Student: The target is a glutaredoxin family protein from Bacillaceae.

Target sequence: MTKITIFTQTGCYPCIVLKHWLQQEKIDFVEKNITEDEQALEEFKELNLEFTPVSYIEHKGVKHQVLGISQKKFSNILSS

Starting antibody Fv, numbered sequentially along each chain: VH: EVQLVESGGGLIQPGGSLRLSCAASGFTLSDYFMSWVRQAPGKGLEWVSVINYGGNPNYADSVKGRFTISRDNSKNTLYLQMSSLRAEDTAVYYCARADGPKLDYWGQGTMVTVSS VL: DIQMTQSPFTLSASVGDRVTITCRASQSVYNYLNWYQQKPGKAPKLLIYAASSLYSGVPSRFSGSESGTDFTLTISSLQPEDFATYYCQQIYYLPLTFGQGTKVEIK

Predicted complex (target, then binder):
């Protein structure tokens, strides 16, 4: 069982790259855009995050955080 | 071997149209973001446009509504359709491959001159 | 749009000199900053990506660093082939803006 949430912001080019890679690989995710969603911004600040994209991956009951874009880190987590 | 070869540059009058091509070899073009970057004579580099994996474009404000980035995956070729050309569009136009955060391969450029 | 301010615009140096080029972003672009080298009549070549990561095949005399919104390209011992124009580029916000360039010339 895998749950992926990504924090993004409008105009963030690395966010565009990450989203399109996930879509191309047919990996489901929930996007929390901190520019367009006040609740997403509040969560972002509560987590003390400083930049986007940031991904939270829950896979086989284990929670992971990936800062920035790293397709390798995503693949390693999902194949574990 | 990764190669990018631009073509289609030339002399054109203001208000004219021109299509640039960028032939890619050594990789599948649709697996990467692709960009056009231009350089006016004696000036610096200016980003023009990017096309993502799914074919969705983004443009610099200076070219929005006049330029269209596209690709033909069967020919492994990137295009820049330019219209309503102005003197300030005079530049060498480079295509470049984006591998994540880096523009790692660039073509040799093709010169576009817009002059009456 | 993010403004990238390079300095100096022109730099005269001798072979063997330590050369430092600075790029300042008008707001944080994190480490999403690339450095390119361009020789006359040629396409740019990638040197540094992610502010400090050396691209494959680039000599180790090139290095990059960051402090806040200030980014530095350093050439530890300038070689004859290093006389060129250098550009920074931020790639965090669209449009993906370049600095104006720093031309490194023979003294």
């Amino acid at each position: 069982m895998t749950k992926i949430t990504i924090f993004t912001q409008t105009g963030c080019y690395p966010c565009i790259v990450l989203k399109h890679w996930l879509q191309q690989e047919k990996i489901d995710f929930v996007e929390k855009n901190i520019t367009e969603d006040e609740q997403a911004l509040e969560e972002f600040k509560e987590l003390n995050l400083e930049f986007t994209p940031v991904s939270y991956i829950e896979h086989k009951g284990v929670k992971h955080q990936v800062l920035g874009i790293s397709q390798k880190k995503f693949s390693n987590i999902l194949s574990s | 071997e990764v190669q990018l070869v631009e073509s289609g540059g030339g002399l054109i009058q203001p208000g004219g149209s021109l299509r640039l091509s960028c032939a890619a070899s050594g990789f599948t073009l649709s697996d990467y973001f692709m960009s056009w970057v231009r350089q006016a004579p004696g000036k610096g580099l200016e980003w023009v446009s990017v096309i993502n994996y799914g074919g969705n474009p983004n443009y610099a404000d200076s070219v929005k509504g006049r330029f269209t980035i596209s690709r033909d995956n069967s020919k492994n070729t990137l295009y820049l359709q330019m219209s309503s050309l102005r003197a300030e569009d005079t530049a060498v136009y480079y295509c470049a491959r984006a591998d994540g955060p880096k523009l790692d391969y660039w073509g040799q450029g093709t010169m576009v001159t817009v002059s009456s | 749009d993010i403004q990238m301010t390079q300095s100096p615009f022109t730099l005269s140096a001798s072979v063997g000199d330590r050369v430092t080029i600075t790029c300042r972003a008008s707001q944080s672009v994190y480490n999403y900053l690339n450095w390119y080298q361009q020789k006359p009549g040629k396409a740019p070549k990638l040197l540094i990506y992610a502010a400090s990561s050396l691209y494959s095949g680039v000599p180790s005399r090139f290095s990059g660093s960051e402090s806040g919104t200030d980014f530095t390209l350093t050439i530890s011992s300038l070689q004859p082939e290093d006389f060129a124009t250098y550009y920074c580029q931020q790639i965090y916000y669209l449009p993906l803006t370049f600095g104006q360039g720093t031309k490194v010339e023979i003294k």

Tutor: Every structure and change in binding we discuss is a computed prediction, not a measurement.

Student: The first trial is VL Y30A + VL L94A. VL Y30 lies against target F51 and hydrogen-bonds to the backbone of target E50, while VL L94 touches target Y13. What is the verdict?

Tutor: Neutral, by prediction, so the starting Fv remains our working design. The alanines still reach target F51 and Y13, though the E50 bond goes. Contacts gained elsewhere with target Q9 and I69 may offset that loss and others at V17 and C12.

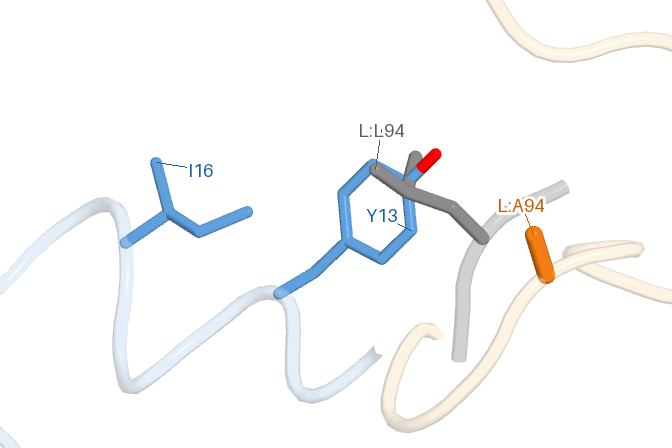
VL L94A beside target Y13 and I16, with the old side chain gray, the new one orange and target residues blue. These views use one predicted model apiece and draw its polar contacts as dashes; a bond that most other predictions lack is treated as absent in the text.

Student: VH A98, in CDR-H3, only grazes target Y13. True or false: the VH A98K variant binds less tightly than the working design?

Tutor: True, it is predicted to bind less tightly. No reliable bound arrangement emerges, so its contacts are unknown. A long, charged lysine may be hard to accommodate beside that aromatic ring.

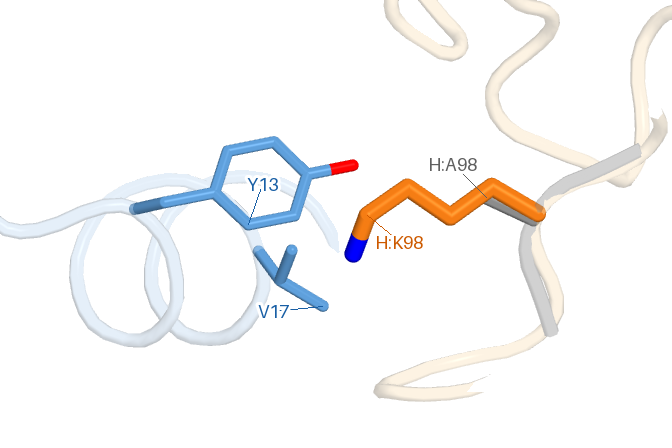
VH A98K, overlaid on the earlier design's pose, with target Y13 and V17.

Student: VL Y93, in CDR-L3, brushes target Q9 and G11. If the VL Y93R variant were made, would it lose grip?

Tutor: No, its predicted grip stays about the same. Arginine hydrogen-bonds to target Q9 and the G11 backbone, but neighboring VL Y92 loses its packing on target C12 and one hydrogen bond to T52. The gains and losses seem to cancel, and tyrosine stays.

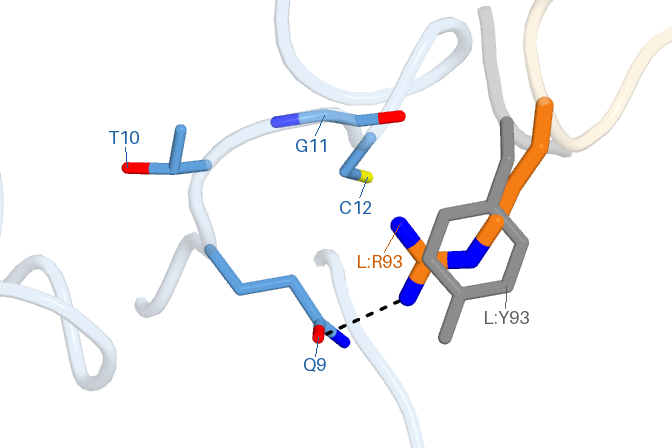
VL Y93R with target Q9, T10, G11 and C12.

Student: VH Y53 rests on target H20 and W21, and VL Y32 on target P14. Assuming VH Y53K + VL Y32G were built, would it beat the working design?

Tutor: Probably not; it is expected to fall short, and it cannot be placed on the target with confidence. Stripping two rings from the helical surface is a plausible cause, but this trial cannot divide the blame.

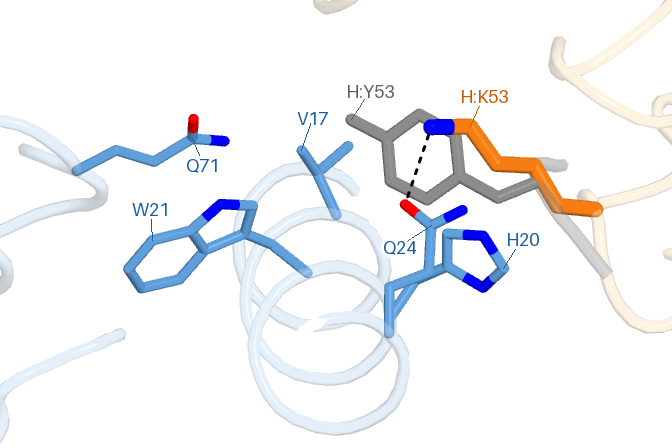
VH Y53K with target V17, H20, W21 and Q24.

Student: VH P101, in CDR-H3, scarcely reaches target I69. Your verdict on VH P101W?

Tutor: Neutral in the prediction, and not kept. Tryptophan settles against target I69, and VH Y53 picks up target Q24. Evidently, extra contact need not improve computed binding.

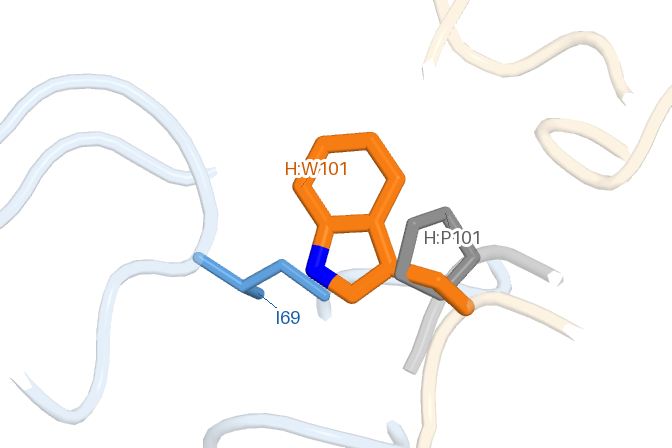
VH P101W beside target I69.

Student: VL Y32K replaces the CDR-L1 ring that sits on target P14. True or false: this variant binds less tightly than the working design?

Tutor: True, predicted binding is far weaker, with no dependable picture of the complex. This time the replacement stands alone. Proline rings pack well against aromatic faces, and a flexible, charged lysine is probably a poor substitute.

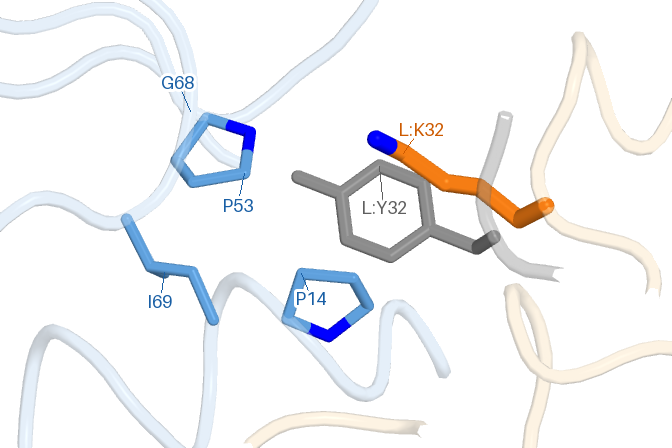
VL Y32K with target P14, P53, G68 and I69.

Student: Next is VL Y92V + VL L96M. VL Y92 packs against target C12, P14 and T52, hydrogen-bonds to Q9 and T52, and pairs backbone to backbone with Y13. VL L96 touches target Y13. Would this variant lose grip?

Tutor: Yes, its grip is predicted to loosen, and how it would sit is uncertain. Valine has neither tyrosine's reach nor its hydroxyl, which may be the trouble, although the methionine could contribute.

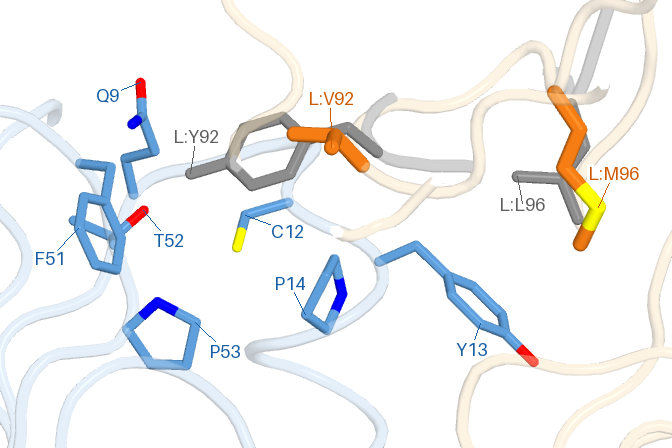
VL Y92V + VL L96M with target Q9, C12, Y13, P14 and T52.

Student: VL I91 makes only glancing contact with target Y13 and P14. If built, would VL I91F outdo the working design?

Tutor: Probably not; they are predicted to be even, so isoleucine stays. Phenylalanine meets target P14, and other binder residues gain contacts with target Q24, F51 and I69. The contacts do not explain why no benefit follows.

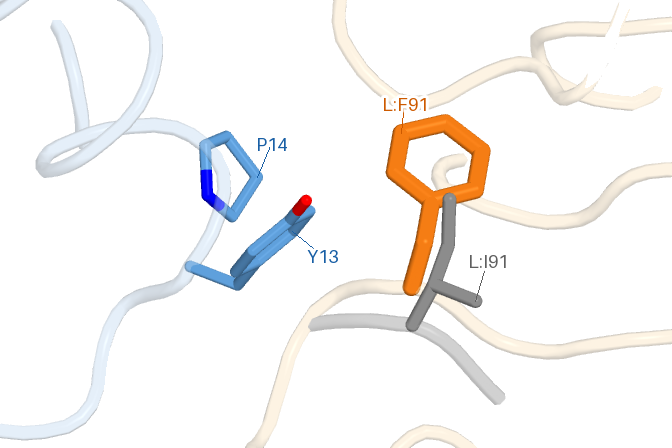
VL I91F with target Y13 and P14.

Student: VH D31, in CDR-H1, is just within reach of target Q24. What is the verdict on VH D31N?

Tutor: Neutral, as computed, and not carried forward. Asparagine hydrogen-bonds to target Q24, which VH Y53 also touches. Such a bond may do little more than replace one made with water.

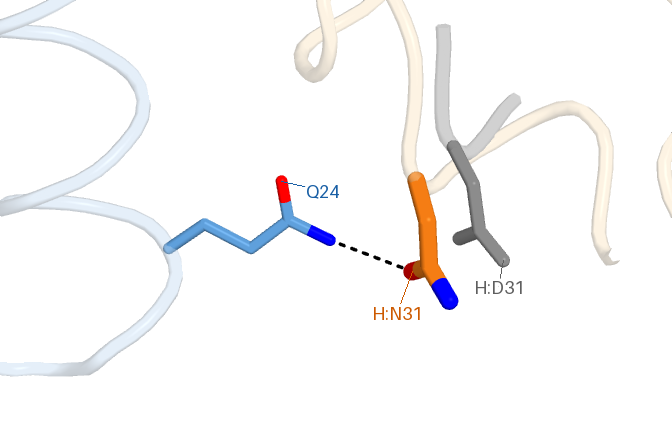
VH D31N beside target Q24.

Student: VL Y93H changes the tyrosine that skims target Q9 and G11. True or false: it binds less tightly than the working design?

Tutor: False; predicted binding is roughly equal, and the working design stands. Histidine touches target G11 and hydrogen-bonds to the T10 backbone. As with arginine, VL Y92 gives up target C12 and one bond to T52, suggesting another even trade.

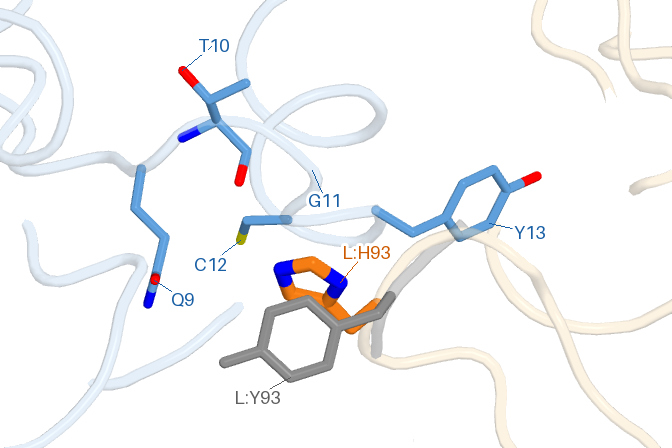
VL Y93H with target residues Q9 through Y13.

Student: VL Y32P puts proline where tyrosine lies against target P14. If it were made, would it lose grip?

Tutor: Yes, its modelled grip loosens, and no trustworthy placement results. Proline may distort the loop, but since lysine also does harm here, the simpler inference is that the aromatic ring is missed.

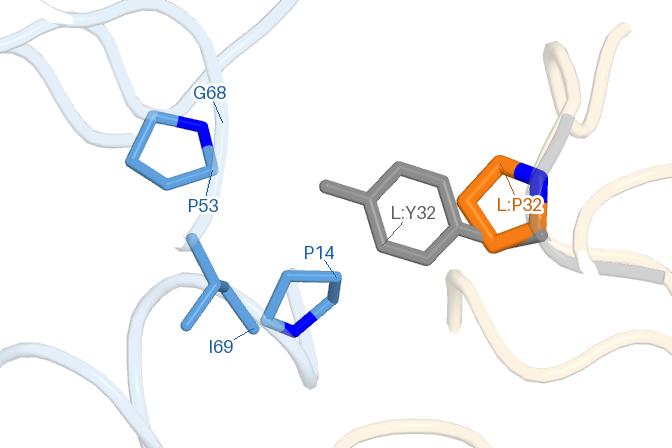
VL Y32P with target P14, P53, G68 and I69.

Student: Now VH N58Y + VL Y30F. VH N58, in CDR-H2, has no lasting target contact, while VL Y30 touches target F51 and bonds to the E50 backbone. Assuming this were built, would it beat the working design?

Tutor: Most likely, yes. Predicted binding improves, and the pair enters the working design. VH Y58 reaches target I16, while VL F30 keeps target F51 but loses the hydrogen bond. VH Y53 and VH P101 also gain target Q24 and I69, respectively. Covering the nonpolar target I16 with a ring is a plausible benefit, though this trial does not separate the replacements.

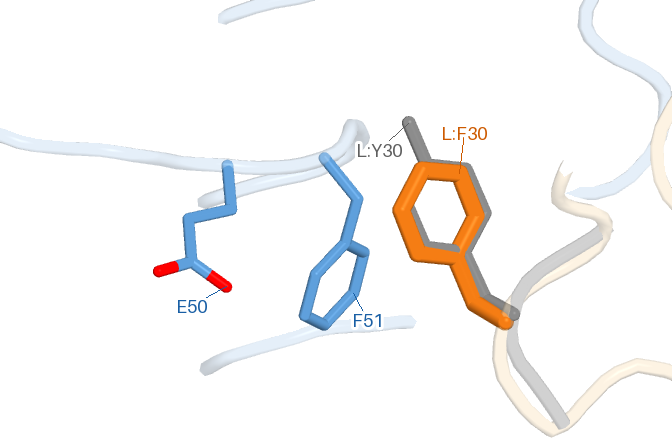
VL Y30F with target E50 and F51.

Student: VH V50 lightly touches target Y13, as VL Y93 does target Q9 and G11. Verdict on VH V50K + VL Y93H?

Tutor: Strongly detrimental in the prediction, with no credible complex to inspect. Histidine alone is neutral in the earlier background, so suspicion falls on the lysine. Like VH A98K, it may bury a charge beside target Y13.

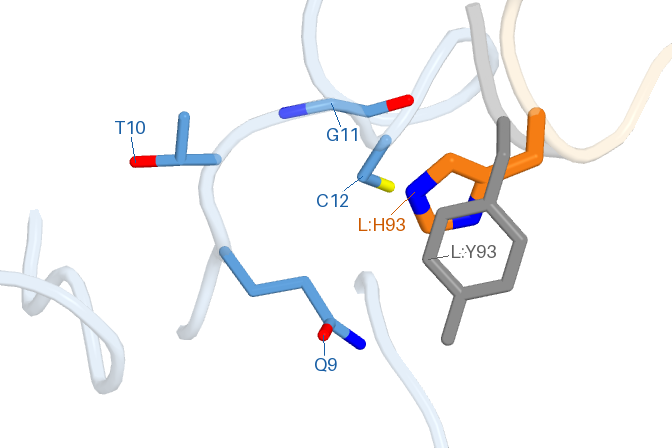
VL Y93H with target Q9, T10, G11 and C12.

Student: VL Y92R replaces the tyrosine that bonds to target Q9, T52 and the Y13 backbone and lies against C12, P14 and T52. True or false: it binds less tightly than the working design?

Tutor: True, its computed binding is weaker. Arginine keeps only the backbone bond to target Y13, which needs no particular side chain. VL Y93 picks up target C12, but that apparently cannot make up for the lost packing and hydrogen bonds.

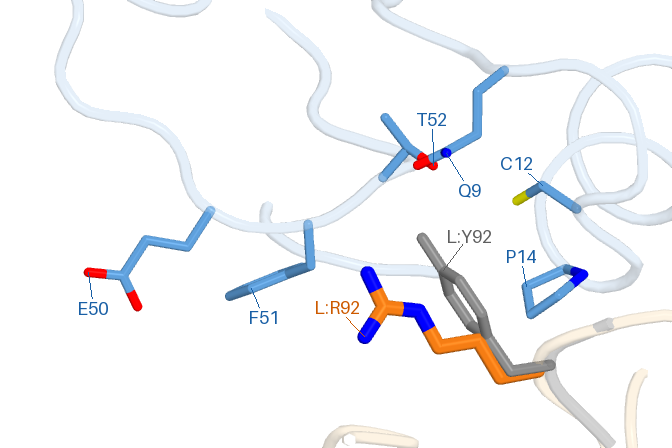
VL Y92R with target Q9, C12, P14, E50, F51 and T52.

Student: VL Y93 still only brushes target Q9 and G11. If the VL Y93M variant were made, would it lose grip?

Tutor: No, its grip is predicted to tighten, and methionine joins the working design. It lies along target Q9, G11 and C12, while VH V50 gains target Y13. VL Y92 loses its packing on target C12 and T52, plus one T52 bond. Arginine and histidine bring similar losses, but only methionine takes over the C12 contact, so its flexible, nonpolar chain may fit this loop better.

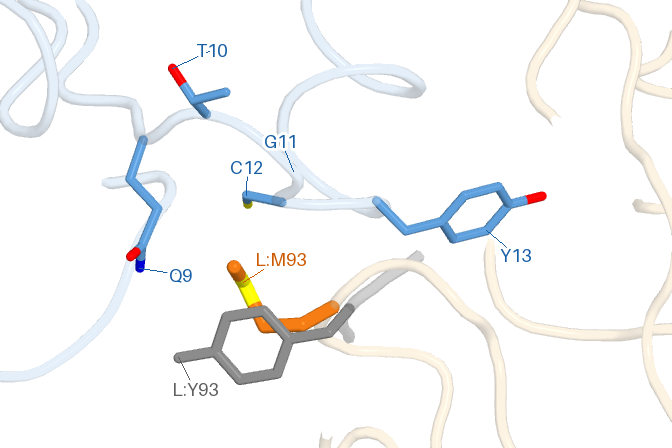
VL Y93M with target residues Q9 through Y13.

Student: VH F33, in CDR-H1, now touches target Y13, I16, V17 and H20. Assuming VH F33I were built, would it beat the working design?

Tutor: Most likely, yes; it is predicted to bind better and is kept. Isoleucine retains only target Y13, and VH V50 loses its contact there. However, VH Y53 gains target I16, VL Y32 gains target I69, and VL I91 gains target Y13. The smaller side chain may let the surrounding loops settle closer.

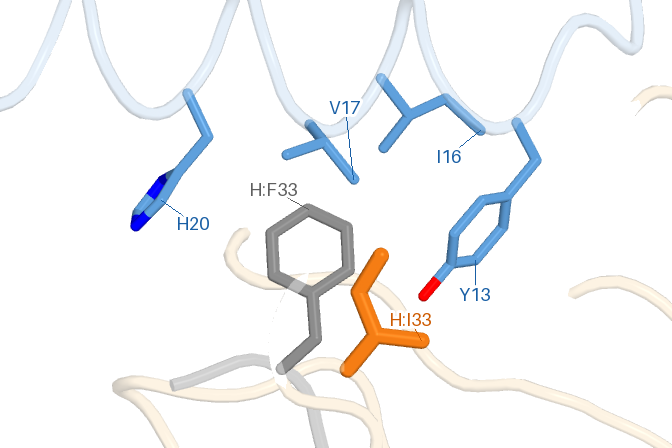
VH F33I with target Y13, I16, V17 and H20.

Student: VL L94 now rests on target G11, and their backbones share a hydrogen bond. What is the verdict on VL L94I?

Tutor: Neutral, by prediction, so leucine stays. Isoleucine preserves both contacts. Together with the alanine tolerated earlier in a pair, this suggests that side-chain shape matters little here.

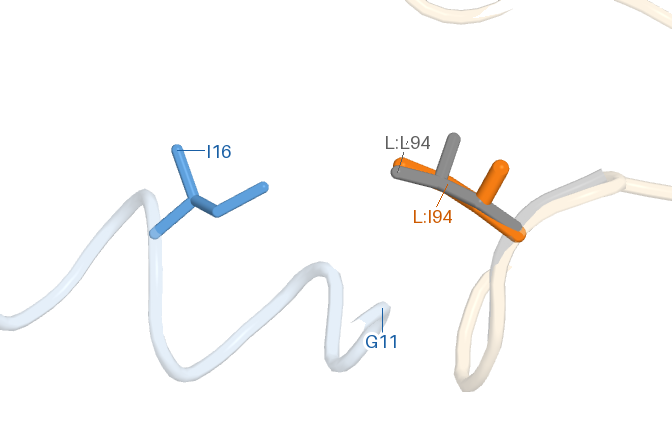
VL L94I with target G11 and I16.

Student: VL F30 sits against target F51, and VL I91 against target Y13. True or false: VL F30Y + VL I91V binds less tightly than the working design?

Tutor: False; modelled binding is roughly equal, and neither is kept. Both contacts survive, and tyrosine restores the bond to the target E50 backbone. VH gains contacts with target V17 and H20, but VH Y53 loses target I16 and VH G100 loses its backbone bond to target Y13. These shifts may balance out.

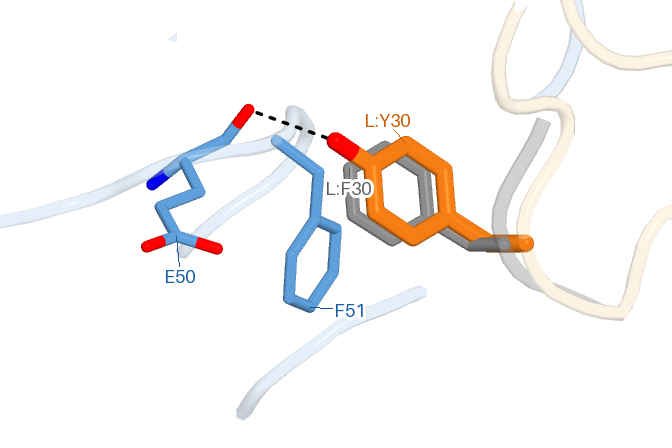
VL F30Y with target E50 and F51.

Student: Which design comes out best overall?

Tutor: The one carrying VH F33I + VH N58Y + VL Y30F + VL Y93M. It is predicted to bind far better than the start, and its interface is modelled with confidence.

Its sequence: VH: EVQLVESGGGLIQPGGSLRLSCAASGFTLSDYIMSWVRQAPGKGLEWVSVINYGGNPYYADSVKGRFTISRDNSKNTLYLQMSSLRAEDTAVYYCARADGPKLDYWGQGTMVTVSS VL: DIQMTQSPFTLSASVGDRVTITCRASQSVFNYLNWYQQKPGKAPKLLIYAASSLYSGVPSRFSGSESGTDFTLTISSLQPEDFATYYCQQIYMLPLTFGQGTKVEIK

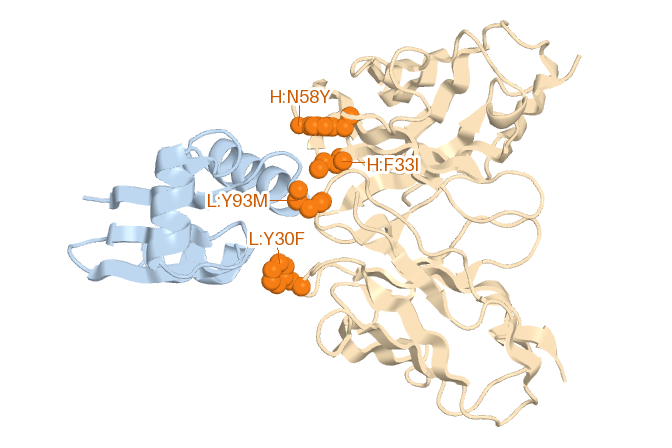
The whole final complex, with the target pale blue, the binder pale orange and side chains that differ from the start as orange spheres.

Student: What does this target want from a binder, then?

Tutor: The predictions favor nonpolar and aromatic packing around its helix. Target Y13 sits among the aliphatic VH I33, VL I91 and VL L96, with a hydrogen bond from the VH G100 backbone. Target P14 is met by the rings of VL Y32 and VL Y92, both best left as tyrosine. VH Y53 and VH Y58 cover target I16, and the former also reaches H20.

Along the target's loops, they favor VL Y92 bonding to Q9 and the T52 backbone, a flexible, nonpolar VL M93 against Q9, G11 and C12, and the VL L94 backbone paired with G11. VL F30 covers target F51, and a bond to target E50 appears optional.

They argue against lysine near target Y13 and against removing the rings beside target P14. An added hydrogen bond or a bulkier side chain often leaves predicted binding unchanged, while a smaller one, as at VH 33, can improve it, so judge each replacement by what happens to its neighbors' contacts as well as its own.